Student: How can a small helical binder satisfy a site that mixes exposed hydrophobic side chains with acidic and basic ones, across both strands and helices? The target is SsrA-binding protein from Mycobacterium tuberculosis.

Target sequence: MSKSSRGGRQIVASNRKARHNYSIIEVFEAGVALQGTEVKSLREGQASLADSFATIDDGEVWLRNAHIPEYRHGSWTNHEPRRNRKLLLHRRQIDTLVGKIREGNFALVPLSLYFAEGKVKVELALARGKQARDKRQDMARRDAQREVLRELGRRAKGMT

Starting minibinder: MSAEEKRELARRLAERVREIARERGDLVAKFFVKQVVEELLRRGLIEEAERVIEALVGFSDRSARPILYQRIVDYLRRR

Backbone model:
């Protein structure tokens, strides 16, 4: 049973605190475009999703800051460990995510990285941060504005 | 602004984020970063904005970093 988990998935990395740190709205299975040395490194079970996230740029979804270490026995053309990586989703799924991200209150975060049927997959979450109450947010915003003025001068203050 | 001046500005602002978080809490520090990022983008200081965003690592609102990075992507697309 050590080769694959029950259910046909082999977890390589997990964002263990994600459900504590976010309100998870929806979860998607995404492919990921990888270099051969990255796949080899992942077969050794080494990756980190700590502080990783995804962005949408020109209709494509990009996984950022995920760490896949260089393959120990790699050729001279090894990969850059934290390079941006394209996530592979159906067009309809991307359109849904674009709409949500444009609302401005959602983040895309990976929950896990795993092998399924010999392919590398990402469990991608549409998530929202946990919110302080509105009154505390307003006071904090004003306090921060005074600090911005101090650091960047009066012109830096949000004049509009 | 020289490259050295930009790096020093970003370093000082990132230090200020951590000071504000200690003194007044993560919520105030988060709004400080959001407002600083908007001003740095207006000044064309993209790398500096990213450095300031990275000071949010470990903050209670874990969504703040990815939302701000998305803000940068959107900003650059409209320019």
């Amino acid at each position: 049973m050590s080769k694959s988990s029950r259910g046909g998935r082999q977890i390589v990395a997990s964002n263990r605190k994600a459900r504590h740190n976010y309100s998870i709205i929806e979860v998607f299975e995404a492919g990921v475009a990888l270099q051969g040395t990255e796949v080899k490194s992942l077969r050794e079970g080494q990756a980190s999703l700590a502080d990783s996230f995804a962005t949408i740029d020109d209709g494509e979804v990009w996984l950022r800051n995920a760490h896949i270490p260089e393959y120990r026995h790699g050729s001279w053309t090894n990969h850059e460990p934290r390079r941006n990586r394209k996530l592979l989703l159906h067009r309809r799924q991307i359109d849904t995510l674009v709409g949500k991200i444009r609302e401005g209150n959602f983040a895309l975060v990976p929950l896990s990285l795993y092998f399924a049927e010999g392919k590398v997959k990402v469990e991608l979450a549409l998530a929202r941060g946990k919110q302080a109450r509105d009154k505390r947010q307003d006071m904090a915003r004003r306090d921060a504005q005074r600090e911005v003025l101090r650091e960047l001068g009066r012109r830096a203050k949000g004049m509009t | 602004m020289s490259a050295e001046e930009k790096r020093e500005l970003a370093r000082r602002l990132a230090e200020r984020v951590r000071e504000i978080a200690r003194e007044r809490g993560d919520l105030v520090a988060k709004f400080f970063v959001k407002q600083v990022v908007e001003e740095l983008l207006r000044r064309g200081l993209i790398e500096e904005a990213e450095r300031v965003i990275e000071a949010l690592v470990g903050f209670s609102d874990r969504s703040a970093r990815p939302i701000l990075y998305q803000r940068i992507v959107d900003y650059l697309r409209r320019r």

Tutor: We can compare binder substitutions round by round against the parent sequence, the best design so far, which only an improvement replaces. All structures and outcomes here are computed, and none is confirmed by experiment.

Student: Do Leu27→Tyr and Glu39→Tyr undermine what the parent sequence does well?

Tutor: No, they improve predicted binding, and both are kept. On binder helix 2, Leu27 lies against target Arg136, Gln137 and Ala140, whereas tyrosine concentrates on Gln137 and adds a hydrogen bond. Tyr39 still meets target Leu152, plausibly a better partner for a ring than a carboxylate. Either substitution could be responsible.

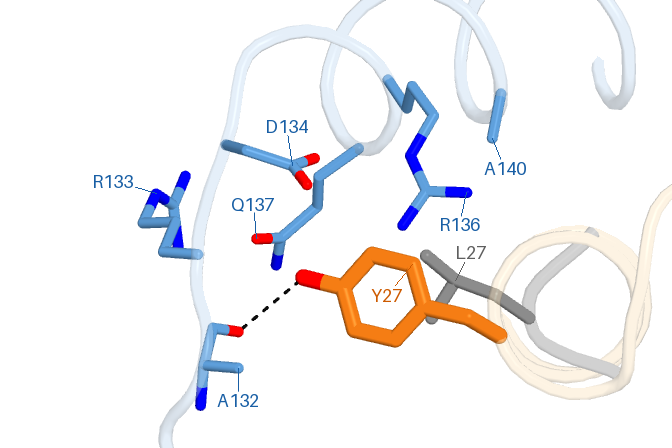
Leu27→Tyr, with the old side chain gray, the new one orange, and target residues including Arg136, Gln137 and Ala140 blue. Dashes in these pictures mark polar contacts in a single prediction; the discussion ignores those that don't recur across predictions.

Student: Does Ser63→Phe with Tyr69→Glu retain, exceed or fall short of the parent's binding?

Tutor: It falls far short in the prediction. On binder helix 4, Ser63 touches target Tyr22, and Tyr69 rests on target Phe53 and Arg64. The variant cannot be placed reliably, so its contacts are unknown.

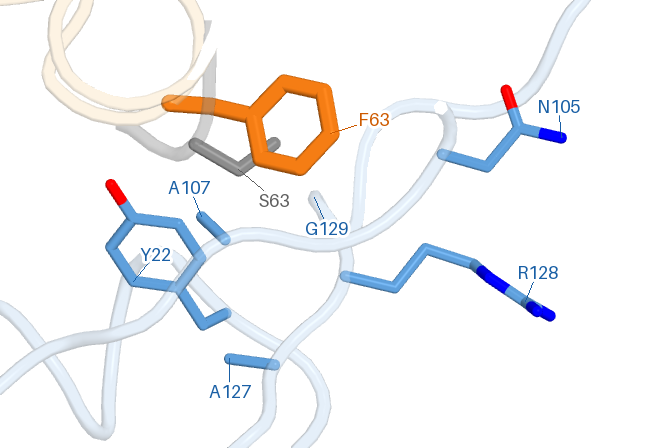
Ser63→Phe near target Tyr22, Ala107 and Gly129.

Student: So if I introduce Phe31→Tyr and Pro66→Ala, does binding go down?

Tutor: Yes, predicted binding drops sharply. Phe31 normally meets target Arg141, while Pro66 sits against target Phe53 and Ala107. No dependable arrangement emerges, and either the added hydroxyl or the lost proline ring might explain it.

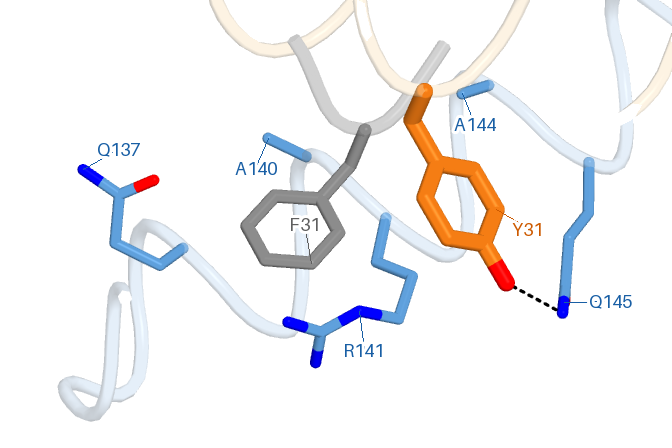
Phe31→Tyr near target Ala140 and Arg141.

Student: After Ser63→Thr and Pro66→Met, is binding weaker?

Tutor: Yes, it is predicted to be much weaker, with no trustworthy binding geometry. Both side chains grow, perhaps crowding the spot where helix 4 meets target Tyr22, Phe53 and Ala107.

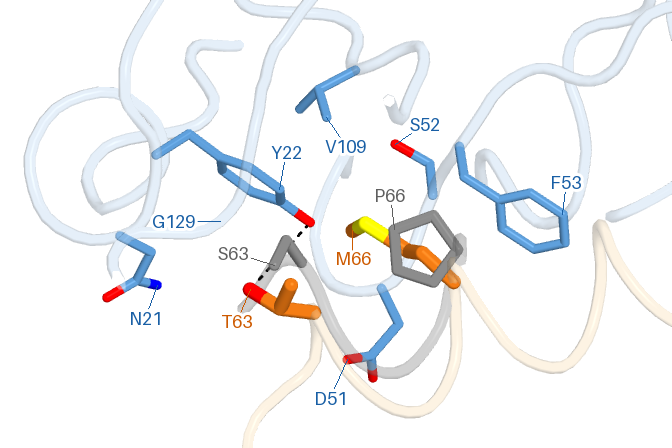
Ser63→Thr and Pro66→Met near target Tyr22 and Phe53.

Student: Does the binder bind better with Val28→Asn?

Tutor: No, modelled binding is worse. Both residues touch target Ala140 from helix 2, but a polar amide probably suits that methyl group less than valine does.

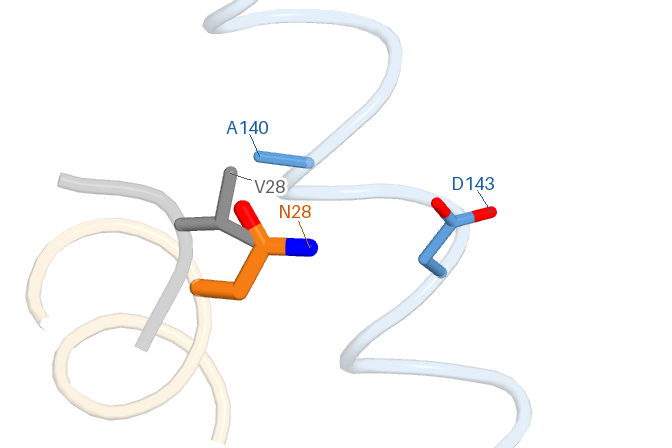
Val28→Asn near target Ala140 and Asp143.

Student: Do Tyr39→Glu and Arg65→Lys undermine the parent sequence?

Tutor: Yes, they weaken predicted binding. Binder position 39 shifts from target Leu152 to Val148. Lys65 only grazes the target, losing arginine's hydrogen bond to the backbone of target Asp51. Binder Tyr27 and Arg62 also lose hydrogen bonds, so the cost may be shared.

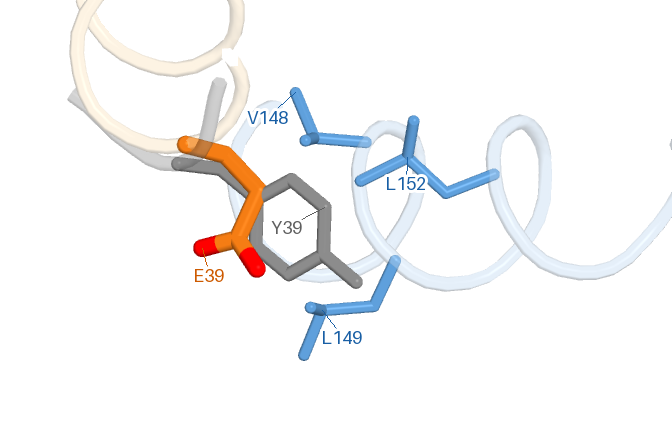
Tyr39→Glu near target Val148 and Leu152.

Student: Does Asp61→Arg match, exceed or fall short of the parent?

Tutor: Its computed binding falls far short. This loop aspartate only brushes target Gly129 and Lys130. Arginine might repel that lysine, but the variant's placement is too uncertain to tell.

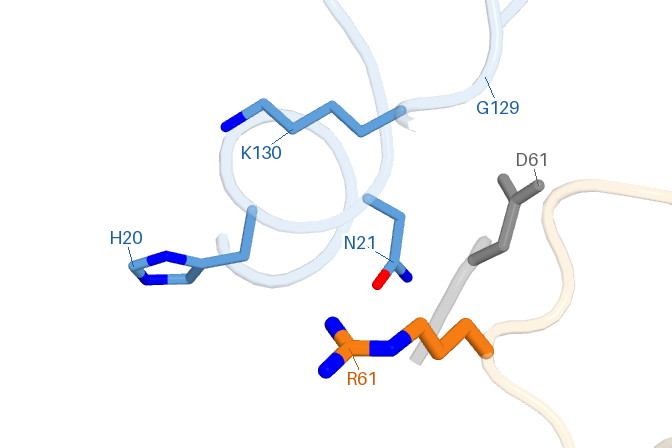
Asp61→Arg near target Gly129 and Lys130.

Student: If I introduce Leu9→Met, does binding drop?

Tutor: No, predicted binding holds about steady, and the parent stays. On helix 1, leucine scarcely reaches target Leu152 and methionine finds no consistent partner, so little seems at stake.

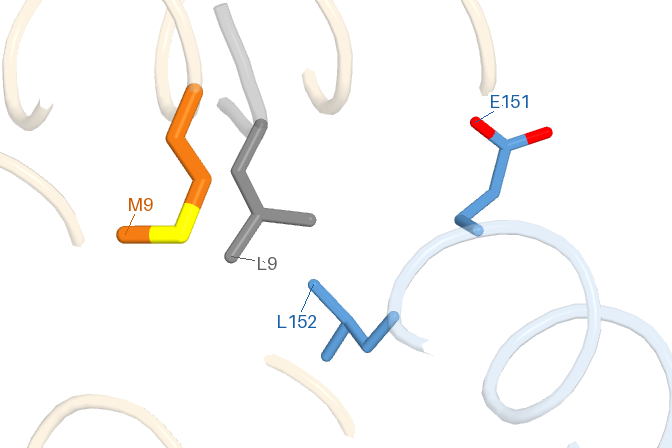
Leu9→Met near target Glu151 and Leu152.

Student: After Tyr69→Glu alone, does binding go down?

Tutor: Yes, steeply, in the prediction. Glutamate still touches target Phe53 and gains a salt bridge with target Arg64, but binder Tyr27 and Arg65 lose hydrogen bonds. The charge pair apparently cannot replace a broad aromatic surface. This substitution could suffice to explain the second round.

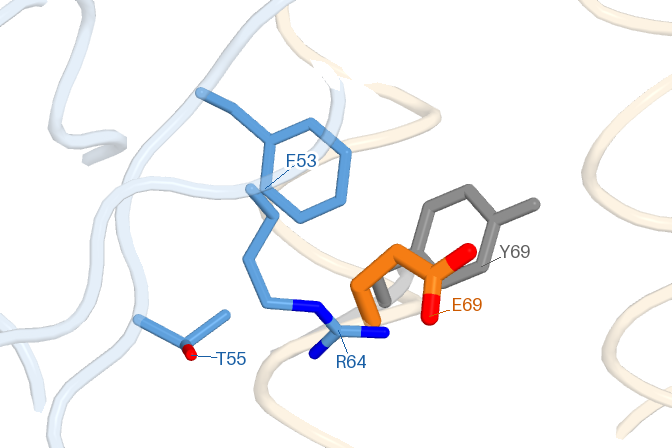
Tyr69→Glu near target Phe53 and Arg64.

Student: Is binding better with Phe32→Leu and Tyr69→Phe?

Tutor: No, it is predicted to be far worse. Leu32 keeps target Val148 but trades Glu147 for Gln145. Phe69 keeps target Phe53 but loses Arg64. The missing ring at 32 or the missing hydroxyl at 69 could each matter.

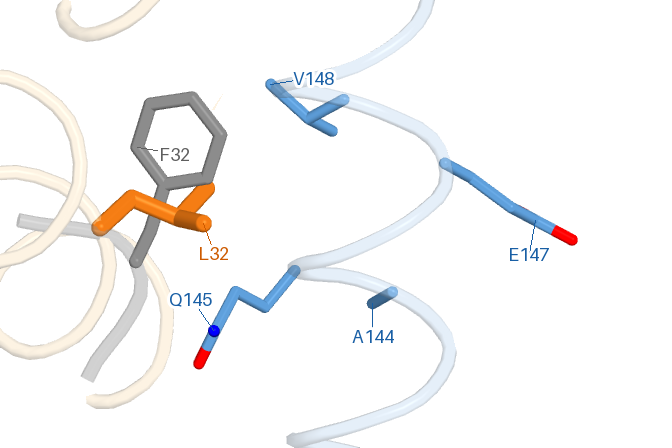
Phe32→Leu near target Gln145, Glu147 and Val148.

Student: Do Arg62→Val and Val73→Phe undermine the interface?

Tutor: Yes, modelled binding declines. Val62 preserves contact with target Asn21 and Tyr22 but gives up the salt bridge to Asp51. Phe73 reaches target Arg64 as well as Thr55 and Asp57, while binder Tyr27 loses target Gln137. The extra bulk may shift the binder.

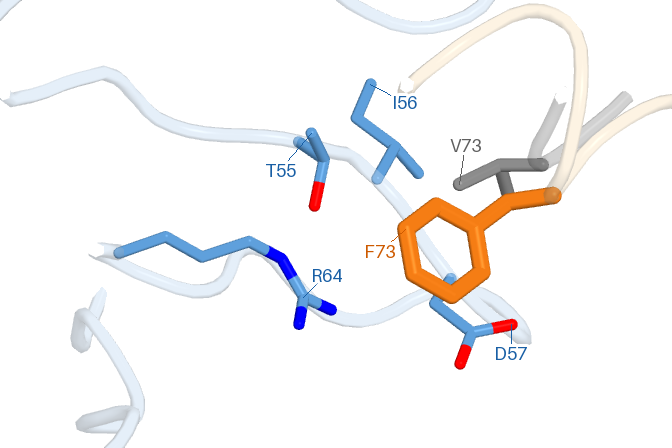
Val73→Phe near target Thr55, Asp57 and Arg64.

Student: Does Ile67→Gln retain, exceed or fall short of the parent's binding?

Tutor: Predicted binding falls far short, and no reliable complex emerges. Isoleucine rests against target Phe106, a hydrophobic contact that an amide probably replaces poorly.

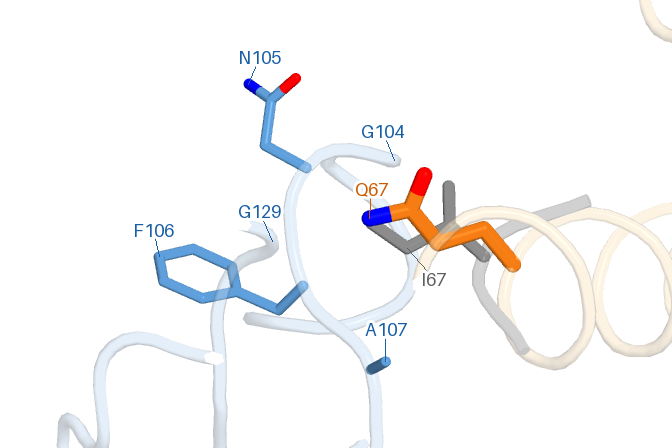
Ile67→Gln near target Asn105 and Phe106.

Student: So with Gln70→Tyr, does binding go down?

Tutor: Yes, computed binding drops greatly. Glutamine fits against target Thr55 and Ile101 and hydrogen-bonds to the backbone of Ile56. A rigid, larger ring may not fit there, though the variant's position is unresolved.

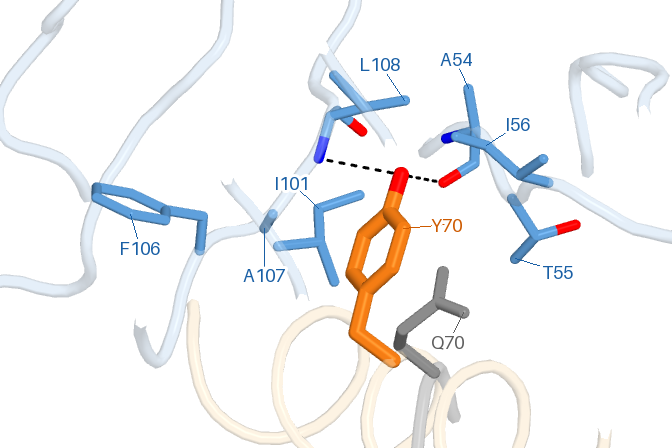
Gln70→Tyr near target Thr55, Ile56 and Ile101.

Student: After Leu13→Tyr and Gln35→Lys, is binding weaker?

Tutor: No, predicted binding rises instead, and both join the parent sequence. On helix 1, position 13 moves from target Glu151 to Leu152 and Arg155. Gln35 only skims target Arg141 and Ala144, whereas lysine lies against Val148 and Leu149, presumably using its hydrocarbon stem. Both may improve packing along this target helix, but their contributions are not separated.

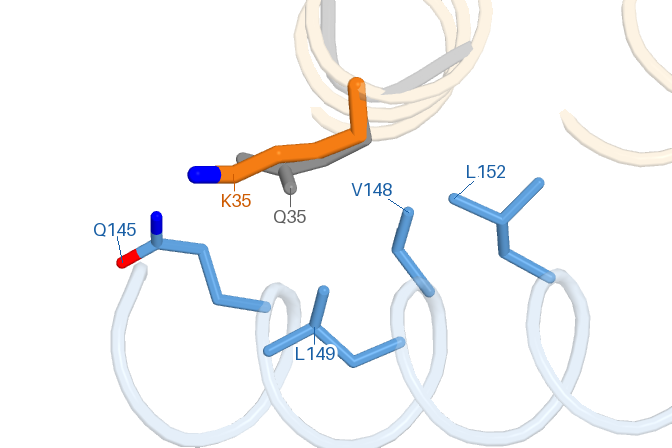
Gln35→Lys near target Val148 and Leu149, with the old binder laid onto the new pose.

Student: Does the binder bind better with Ser60→Tyr?

Tutor: No, the prediction is far worse, with no credible placement. This loop serine has no consistent target partner, so the contacts do not explain the loss.

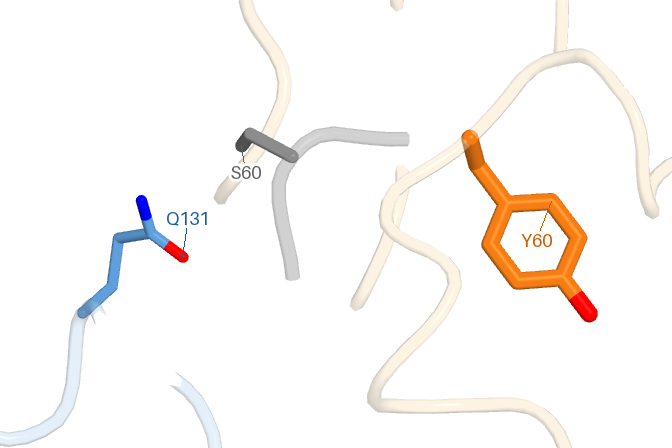
Ser60→Tyr near target Gln131, with the variant laid onto the earlier design's pose.

Student: Do Arg16→His and Tyr39→Gln undermine the parent sequence?

Tutor: Yes, expected binding suffers badly. Arg16 forms a salt bridge with target Glu151, which the shorter, mostly neutral histidine loses. Tyr39, by now against target Ala156 and Met159, gives way to glutamine on Leu152. The lost charge pair is a plausible cause, though it is not isolated.

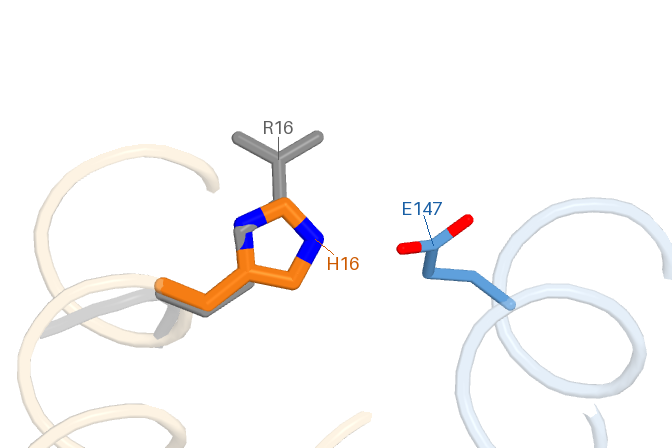
Arg16→His near target Glu147, with the old binder laid onto the new pose.

Student: Does Arg62→Met match, exceed or fall short of the parent?

Tutor: It exceeds it in predicted binding and is kept. Methionine retains contact with target Asn21 and Tyr22, including the backbone hydrogen bond to Tyr22, and adds Lys17. The salt bridge to target Asp51 disappears, suggesting that a flexible, neutral chain beside that lysine is worth more.

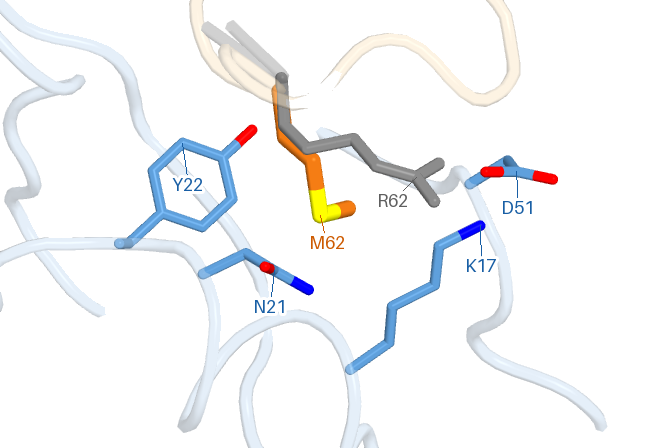
Arg62→Met near target Lys17, Asn21, Tyr22 and Asp51.

Student: If I introduce Ser63→Asp, does binding drop?

Tutor: Yes, predicted binding drops heavily. Aspartate still touches target Tyr22, but binder Met62 loses target Asn21 and Tyr22. A larger, charged group may disturb this close fit.

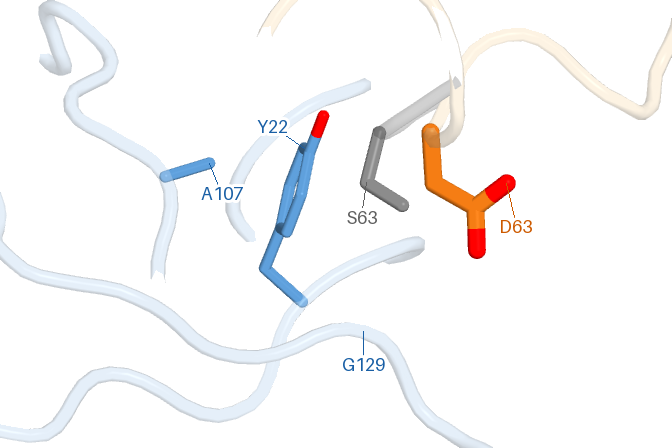
Ser63→Asp near target Tyr22, Ala107 and Gly129.

Student: Which design is best overall?

Tutor: The one carrying Leu13→Tyr, Leu27→Tyr, Gln35→Lys, Glu39→Tyr and Arg62→Met. It is predicted to bind far better than the start, with a confidently modelled interface.

Final sequence: MSAEEKRELARRYAERVREIARERGDYVAKFFVKKVVEYLLRRGLIEEAERVIEALVGFSDMSARPILYQRIVDYLRRR

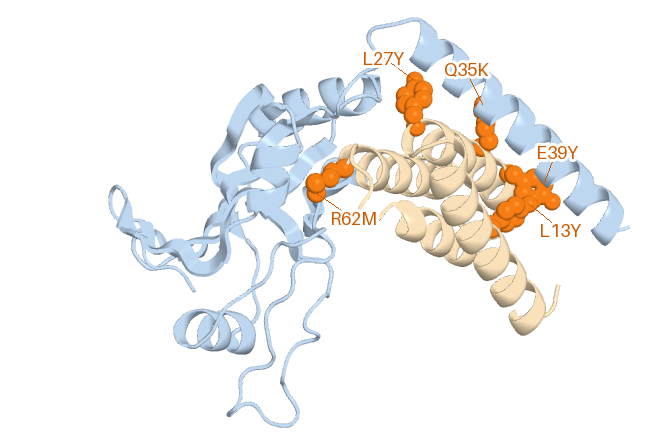
The final complex, with the target pale blue, the binder pale orange, and side chains that differ from the start as orange spheres.

Student: What does this target want from a binder?

Tutor: The predictions favor a closely fitted helix 4: flexible Met62 and small Ser63 at target Tyr22, hydrophobic Ile67 at target Phe106, aromatic Tyr69 across target Phe53 and Arg64, and Gln70 bonding to the target backbone. Binder Arg65, Pro66 and Val73 also seem worth keeping, although they change only in paired substitutions.

Along the target's long helix, they favor nonpolar binder Val28. Paired rounds suggest rings at binder positions 13, 27, 32 and 39, lysine at 35, and Arg16 opposite target Glu151. They disfavor larger residues at binder positions 60, 61, 63 and 70, amides at 28 and 67, and exchanging the ring at 69 for a salt bridge.